Mutating an antibody Fv against the bacterial growth inhibitor PemK

Target sequence, PemK: MNRGQLLIAVLSGDFGKPRPAVLVQSSALFDAESLLICPMTSEVETASRFRPLIHPTALNGLQEPSVIMTEKVTAVPRRRCRERIGELTPEQIEDLDTALMFVLGLD

Starting Fv: VH: EVQLVESGGGLVQPGGSLRLSCAASGFDLNRYVIHWVRQAPGKGLEWVAYIYLRISFTDYADSVKGRFTISADTSKNTAYLQMNSLRAEDTAVYYCARDLGDDSGESFGLLAYWGQGTLVTVSS VL: DIQMTQSPSSLSASVGDRVTITCRASQDIRGLLAWYQQKPGKAPKLLIYSADKLQSGVPSRFSGSGSGTDFTLTISSLQPEDFATYYCQQDFDEYITFGQGTKVEIK

The predicted pose of the binder on its target:
């Protein structure tokens, strides 16, 4: 598993139905029992400084335009992270990083 | 006027195969999670599988994993349950159901709309 | 696996009675519980979701309560059309489980 990979996360609560999510943790943490992810939504009208719009590419495996909800970064058990569907492009990873730095107050 | 109509049930021998259909009307199949739930005669409800076509995702109960395959054909607005290696304990009425949650919804696993069911009998 | 235990397994009641059915989860499921009604030869019908929210078209005599592990369905004044089997169902885990059912019969 590498940072910037997209996988289907099966979450409970506010994001209960299966949805794409992006892995955001350091590669040094991939031995942990849980993973840090940002869920994605197809509600693209909610795109903002902290919700980058991600267009489908052959590499990322998305079927429609989606936004990364970086303000909803969360830890989930590894078993809730199911099928890998692709990975972000380098440009999309830059957008993710910029949004995370804003959301976490690191900019 | 959401409607779901199951078909394809019948009598089959152990080890046999059967394909169930779930014809949907009143909504686009690809925008909702479709579940299969079964009920053995005189018994309770057991979730079997779901498909969420929008993200090409399927999942299965452990009891059927490796034997059953859920799929869909959006041009016919129909979901399918391919059942292989059938066993006596697979005997049940099989329902398809649409999840309540829409694209913006926060819910999952809430089975708001159900078909009438189709009976599968696995008997030697 | 989250096991759902209903009680009682059956009960007899008269029209106008207040009926209470309980459901216990084997672990904390927050408020992620639904109630279904099933009449003989018919598909189940969703009554209550999120423990206490009434599905559209369901009479107000039905109510739900509880959180965590203990949940209750109440019918404030039983009507002839309410004789049926009732199931609870959790949607907290990545897969769905139902209770064994409670049959409500006419006295």
């Amino acid at each position: 598993m590498n940072r910037g990979q997209l996988l289907i996360a099966v979450l409970s609560g506010d994001f209960g139905k299966p949805r794409p999510a992006v892995l955001v943790q350091s590669s040094a943490l991939f031995d942990a029992e849980s993973l840090l992810i940002c869920p994605m939504t197809s509600e693209v009208e909610t795109a903002s400084r902290f919700r980058p719009l991600i267009h489908p590419t052959a590499l990322n495996g998305l079927q429609e335009p989606s936004v990364i909800m970086t303000e909803k970064v969360t830890a989930v058990p590894r078993r809730r992270c199911r099928e890998r569907i692709g990975e972000l492009t380098p440009e999309q990873i830059e957008d993710l990083d910029t949004a995370l730095m804003f959301v976490l107050g690191l900019d | 006027e959401v409607q779901l109509v199951e078909s394809g049930g019948g009598l089959v021998q152990p080890g046999g195969s059967l394909r169930l259909s779930c014809a949907a009307s009143g909504f686009d199949l690809n925008r909702y999670v479709i579940h299969w739930v079964r009920q053995a005669p005189g018994k309770g409800l057991e979730w079997v599988a779901y498909i969420y076509l929008r993200i090409s995702f399927t999942d299965y109960a452990d009891s059927v994993k490796g034997r059953f395959t859920i799929s869909a054909d959006t041009s016919k607005n129909t979901a399918y349950l391919q059942m292989n290696s059938l066993r006596a304990e697979d005997t049940a009425v099989y329902y398809c159901a649409r999840d309540l949650g829409d694209d913006s919804g926060e819910s999952f696993g809430l089975l708001a709309y159900w078909g009438q069911g189709t009976l599968v009998t696995v008997s030697s | 696996d989250i096991q759902m235990t209903q009680s009682p397994s059956s009960l007899s009641a008269s029209v106008g009675d207040r009926v209470t059915i309980t459901c216990r989860a084997s672990q904390d499921i927050r408020g992620l519980l639904a109630w279904y009604q099933q009449k003989p030869g018919k598909a189940p019908k969703l009554l209550i979701y999120s423990a206490d929210k009434l599905q559209s078209g369901v009479p107000s005599r039905f109510s739900g309560s509880g959180s965590g592990t203990d949940f209750t369905l109440t019918i404030s004044s039983l009507q002839p059309e309410d004789f049926a089997t009732y199931y609870c169902q959790q949607d907290f885990d990545e897969y769905i489980t139902f209770g064994q059912g409670t049959k409500v019969e006419i006295k």

The site on PemK comprises a loop (V10 to P18) with its flanking strands, loops around S42 and E64, and the stretch from R80 to E83. Antibody residues are marked HC (heavy chain) or LC (light chain) and numbered sequentially along each chain; unmarked residues belong to PemK. All structures and outcomes here are predictions from a model, untested by experiment. Each variant is made from and compared with the reference, the best design so far.

1. HC Y52W, HC I55D and HC S104Y are made in the starting Fv, which the model cannot place reliably on PemK. The combination is predicted to be damaging. The variant has no dependable pose either, so contacts cannot explain why.

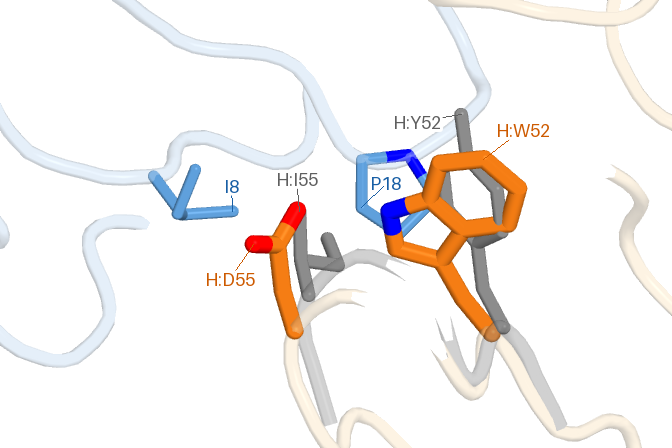
HC I55D and HC Y52W near I8 and P18, with the old binder overlaid on the new pose, old side chains gray, new ones orange and target residues blue. Each close-up shows one of several predicted models, with close polar atoms joined by dashes; the discussion ignores those that don't recur across predictions.

2. HC S56Y and HC F108W enlarge two residues with no assignable contacts. The pair is predicted to be tolerated, without benefit. Placement stays uncertain, and the starting Fv remains the reference.

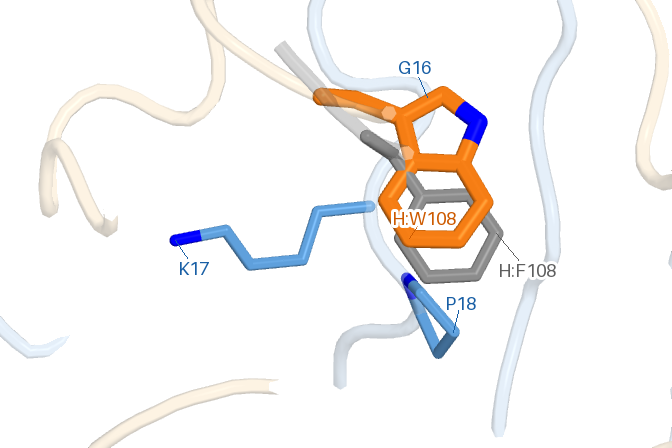
HC F108W with G16, K17 and P18.

3. HC N30Y and HC S56N alter CDR-H1 and CDR-H2, again without known contacts. By the model, this variant is far more likely to bind, and it becomes the reference. A defined pose emerges, with HC Y30 grazing Q63 and E64, and HC N56 grazing Q63 and E83. Such light contacts hardly explain the gain, and neither mutation can be credited alone.

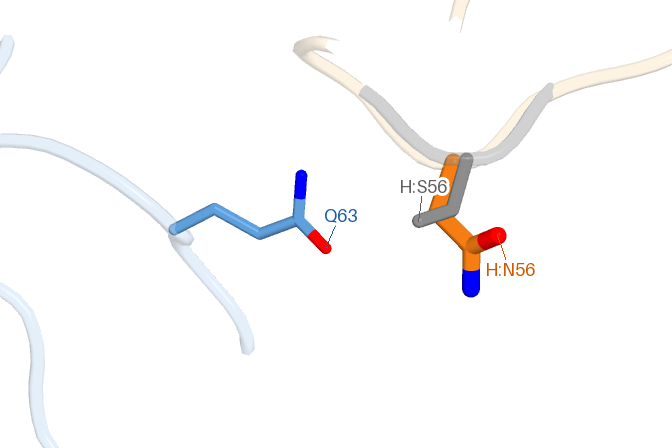
HC S56N beside Q63.

4. HC R54Y replaces an arginine that lies against E64 and hydrogen-bonds to Q63 through its backbone. The mutation is predicted to be advantageous and is carried forward. Tyrosine keeps both contacts and also rests on S42. Elsewhere HC D103 bonds to S42, and LC L32 and LC F92 engage G13, while HC R31 loses a salt bridge to E64 and HC Y52 a hydrogen bond to K17. The ring may seat the Fv better across these loops.

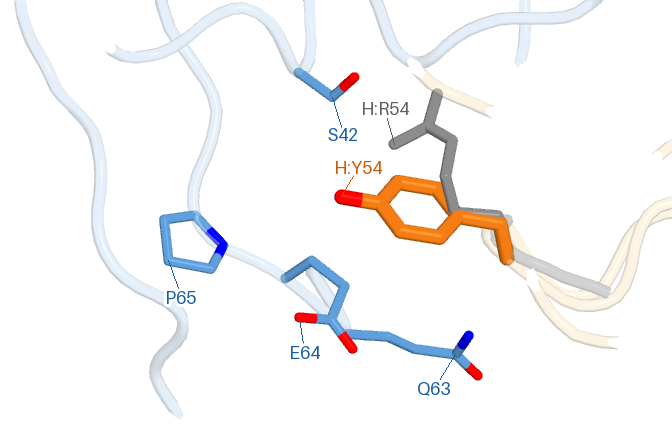
HC R54Y among S42, Q63, E64 and P65.

5. HC Y52D, HC N56T and HC D59G change residues that respectively lean on K17, graze Q63 and E83, and form a salt bridge with R82. The predicted effect is severely damaging. No reliable pose remains, plausibly because an aromatic contact and a charge pair disappear together.

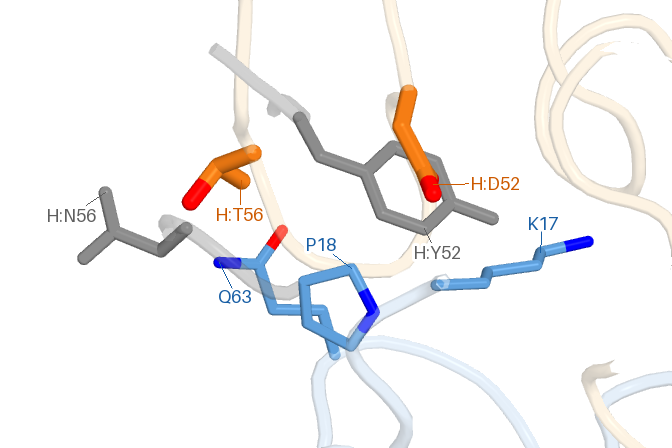
HC Y52D and HC N56T with K17, P18 and Q63.

6. HC Y30R, HC F57Y and LC D91N are combined. HC Y30 touches and hydrogen-bonds to E64, HC F57 covers I8, V10, P18, R82 and E83, and LC D91 has no lasting partner. The model makes binding far less likely. HC R30 pairs with E64 and HC Y57 bonds to E83, but the pose shifts and the backbone bonds from HC L53 and HC Y54 to Q63 break. These losses may outweigh the new polar contacts.

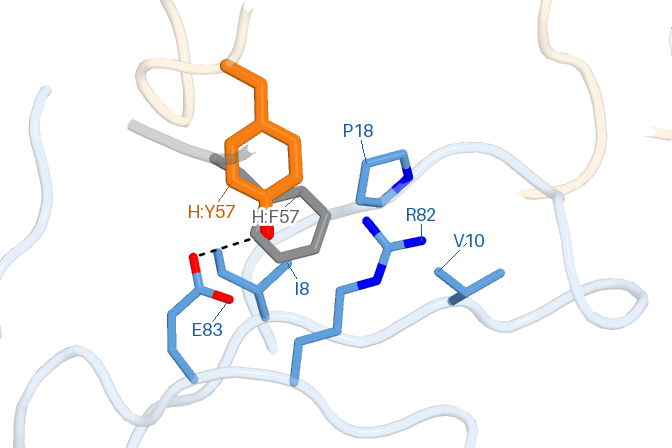
HC F57Y with I8, V10, P18, R82 and E83.

7. HC Y52I and HC G105N change two partners of K17, one using its ring and the other its backbone. The pair is predicted to be strongly damaging. HC N105 keeps the backbone bond, but HC I52 touches P18 instead, and HC Y54 leaves S42 and E64. Although HC E106 gains a salt bridge to R19, it also nears E43, and HC D103 nears E64, suggesting repulsion between acids.

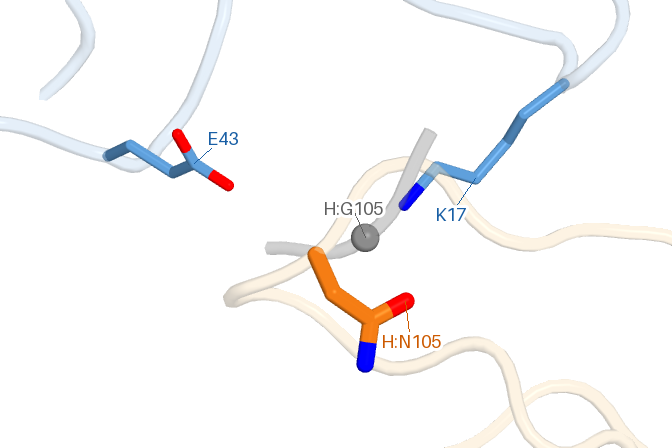
HC G105N near K17 and E43.

8. HC F57S removes the ring lying over I8, V10, P18, R82 and E83, and LC D93Y removes an acid paired with R80. This variant is much less likely to bind, by the model. Neither new residue holds a contact, and the Fv shifts. Serine is probably too small for the patch, and tyrosine cannot supply the charge.

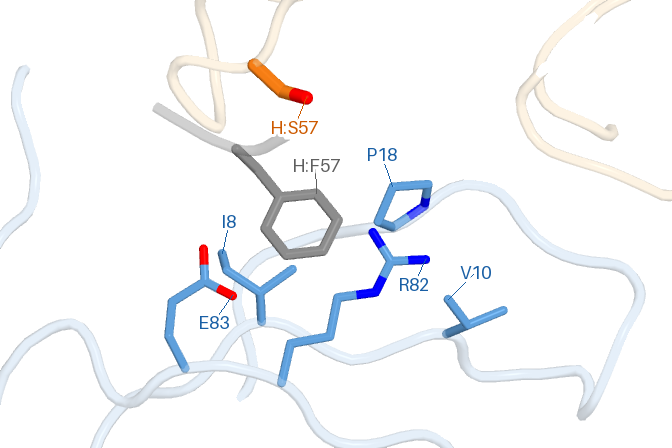
HC F57S with I8, V10, P18, R82 and E83.

9. HC I55W enlarges a side chain nestled against I8, P18 and P20. It is predicted to be damaging. Tryptophan keeps P20 but reaches toward T41, S42 and S66, while HC F57 loses V10, R82 and E83. The extra bulk appears to unseat its neighbor.

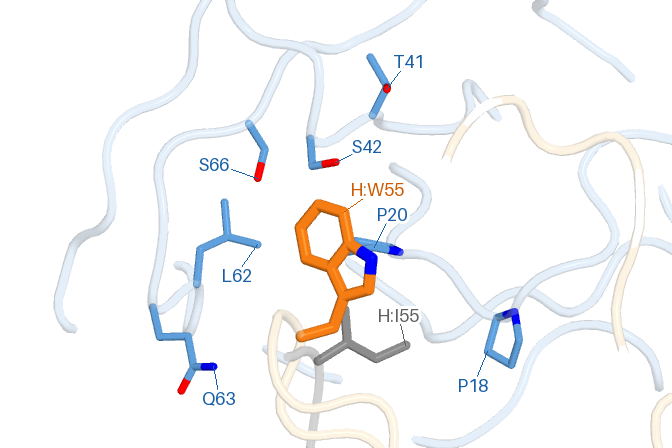
HC I55W among P18, P20, T41, S42, L62, Q63 and S66.

10. HC F57Y, on its own, adds a hydroxyl to the ring covering I8, V10, P18, R82 and E83. Binding becomes less likely, by the model. Tyrosine keeps all but E83, and LC E94 gains a salt bridge to R82. The hydroxyl finds no hydrogen-bond partner on the target, so partly burying it may carry a cost.

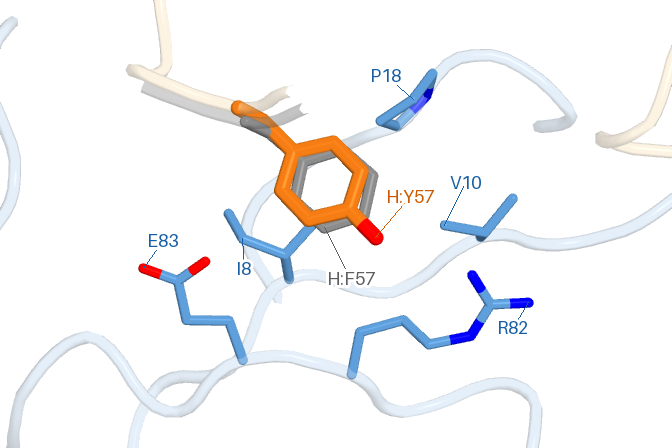
HC F57Y beside I8, V10, P18, R82 and E83.

11. HC Y52F, HC G105K and HC E106N surround K17: the tyrosine leans on it, the glycine backbone bonds to it, and the glutamate skims it along with D14, G16 and R19. The set is predicted to be advantageous and joins the reference. HC F52 still rests on K17, whereas HC K105 only brushes K17 and R19. HC N106 lies against F15, pairs backbone to backbone with G16 and K17, and bonds to R19; the backbones of HC G101 and HC S107 also bond to K17. Removing an acid near D14 may let CDR-H3 settle closer, though no mutation is isolated.

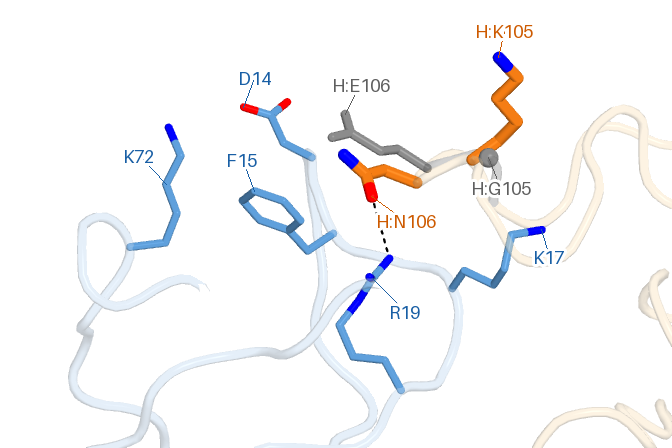
HC E106N and HC G105K with D14, F15, K17, R19 and K72.

12. HC F57Y and HC G101D alter the ring now covering I8, V10, P18 and R82, and a glycine whose backbone bonds to K17. They are predicted to be tolerated, and the reference stands. HC D101 preserves the backbone bond, HC Y57 adds E83 and a hydrogen bond to R82, and LC E94 pairs with R82. Having a partner may offset the hydroxyl's cost here.

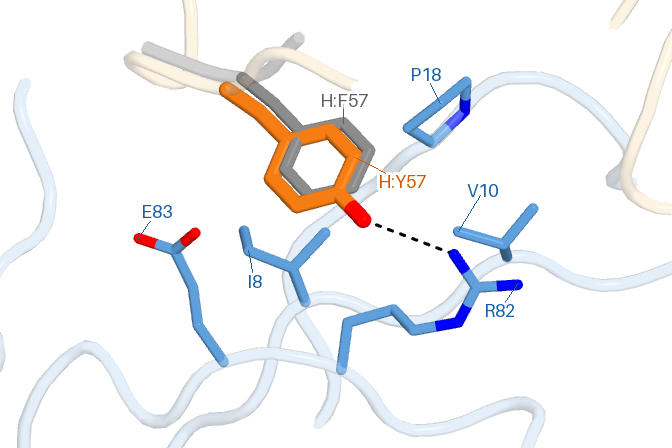
HC F57Y near I8, V10, P18, R82 and E83.

13. HC F57Y, over the same patch, now accompanies LC E94T, which replaces an acid touching V10 and paired with R80. By the model, binding is about as likely as before, so neither is kept. HC Y57 again bonds to R82, and LC T94 touches V10 and P18, perhaps compensating for the lost salt bridge.

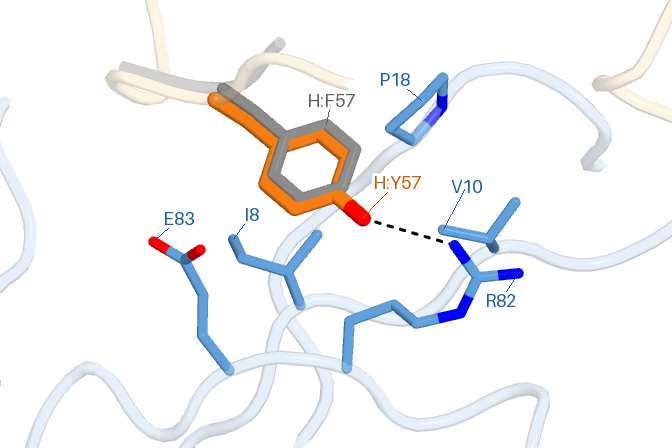
HC F57Y among I8, V10, P18, R82 and E83.

14. HC L53F changes a residue whose backbone bonds to Q63, and HC F57L replaces the ring on I8, V10, P18 and R82. Together they are predicted to be highly damaging, and the model can no longer place the Fv. Leucine may cover the patch poorly, or the new ring may crowd CDR-H2.

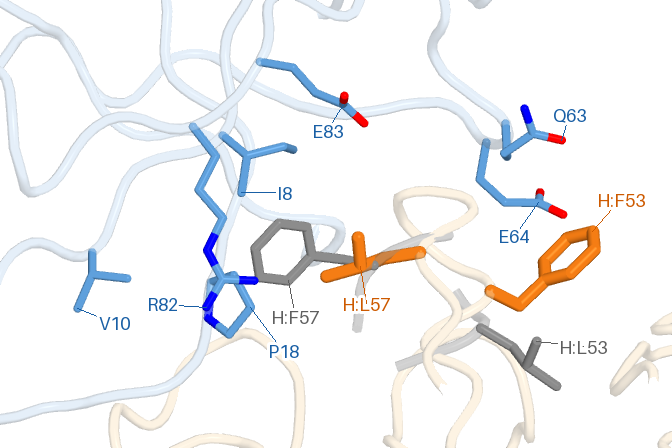
HC F57L and HC L53F with I8, V10, P18, Q63, E64, R82 and E83.

15. HC I55Y, HC G101K and LC E94D affect, respectively, packing against I8, P18 and P20, a backbone bond to K17, and contacts with V10 and R80. The variant is far less likely to bind, by the model, and lacks a defined pose. Bulk at HC position 55 is one suspect, as in variant 9; a lysine near K17 is another.

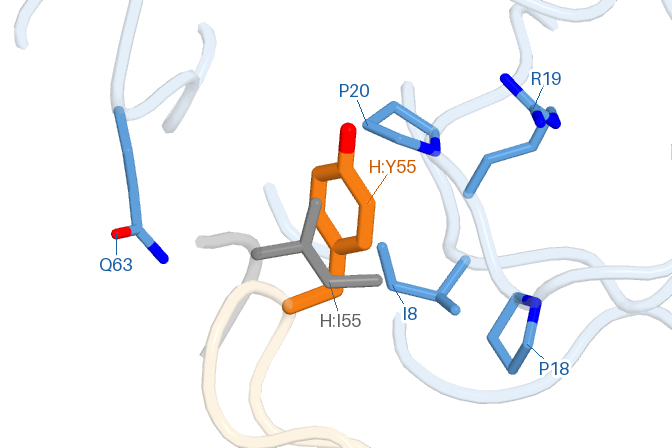
HC I55Y near I8, P18, R19, P20 and Q63.

16. HC Y54L and HC F108Y change two aromatics, the first contacting S42, Q63 and E64, the second lying on G16, K17 and P18. The prediction is that they are severely damaging. With no trustworthy pose, the cause is uncertain: the lost ring, the added hydroxyl or both could spoil the fit.

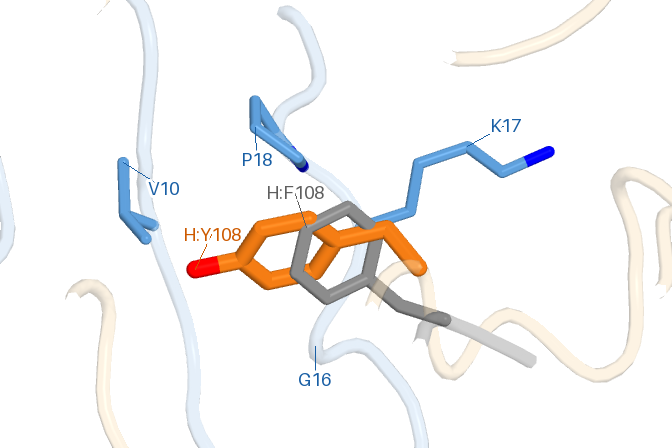
HC F108Y with V10, G16, K17 and P18.

The best design is variant 11, which by the model is far more likely to bind than the starting Fv. It carries HC N30Y, HC Y52F, HC R54Y, HC S56N, HC G105K and HC E106N, with the light chain unchanged.

Final Fv: VH: EVQLVESGGGLVQPGGSLRLSCAASGFDLYRYVIHWVRQAPGKGLEWVAYIFLYINFTDYADSVKGRFTISADTSKNTAYLQMNSLRAEDTAVYYCARDLGDDSKNSFGLLAYWGQGTLVTVSS VL: DIQMTQSPSSLSASVGDRVTITCRASQDIRGLLAWYQQKPGKAPKLLIYSADKLQSGVPSRFSGSGSGTDFTLTISSLQPEDFATYYCQQDFDEYITFGQGTKVEIK

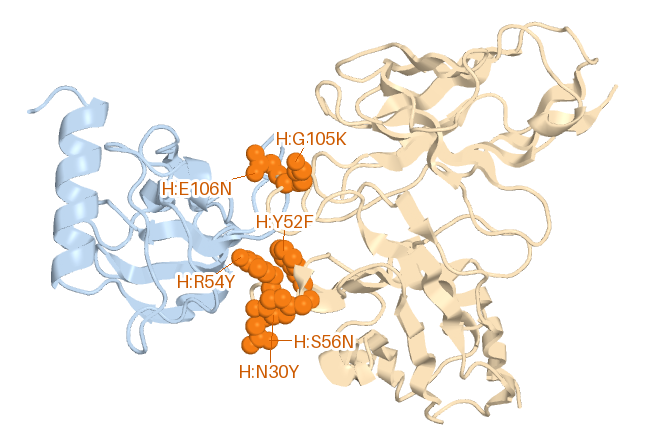
The final complex, with PemK pale blue, the Fv pale orange and side chains that differ from the start as orange spheres.

The predictions favor a binder that covers the nonpolar patch of I8, V10, P18 and P20 with a compact aliphatic residue at HC 55 and an aromatic at HC 57, preferably phenylalanine. They favor rings at HC 52 and HC 108 against K17, and tyrosines at HC 30 and HC 54 beside Q63 and E64. Around these, CDR-H3 offers backbone hydrogen bonds to S42, G16 and K17, with a neutral amide at HC 106, while LC L32 and LC F92 cover G13. Acids at HC 59 and LC 93 meet R82 and R80; the acid at LC 94 seems more dispensable.

The same predictions argue against bulky rings at HC 55 and against bringing acids close to E43 or E64. They also disfavor giving up the aromatics at HC 52, HC 54 or HC 57, although each of those losses is seen only alongside other mutations.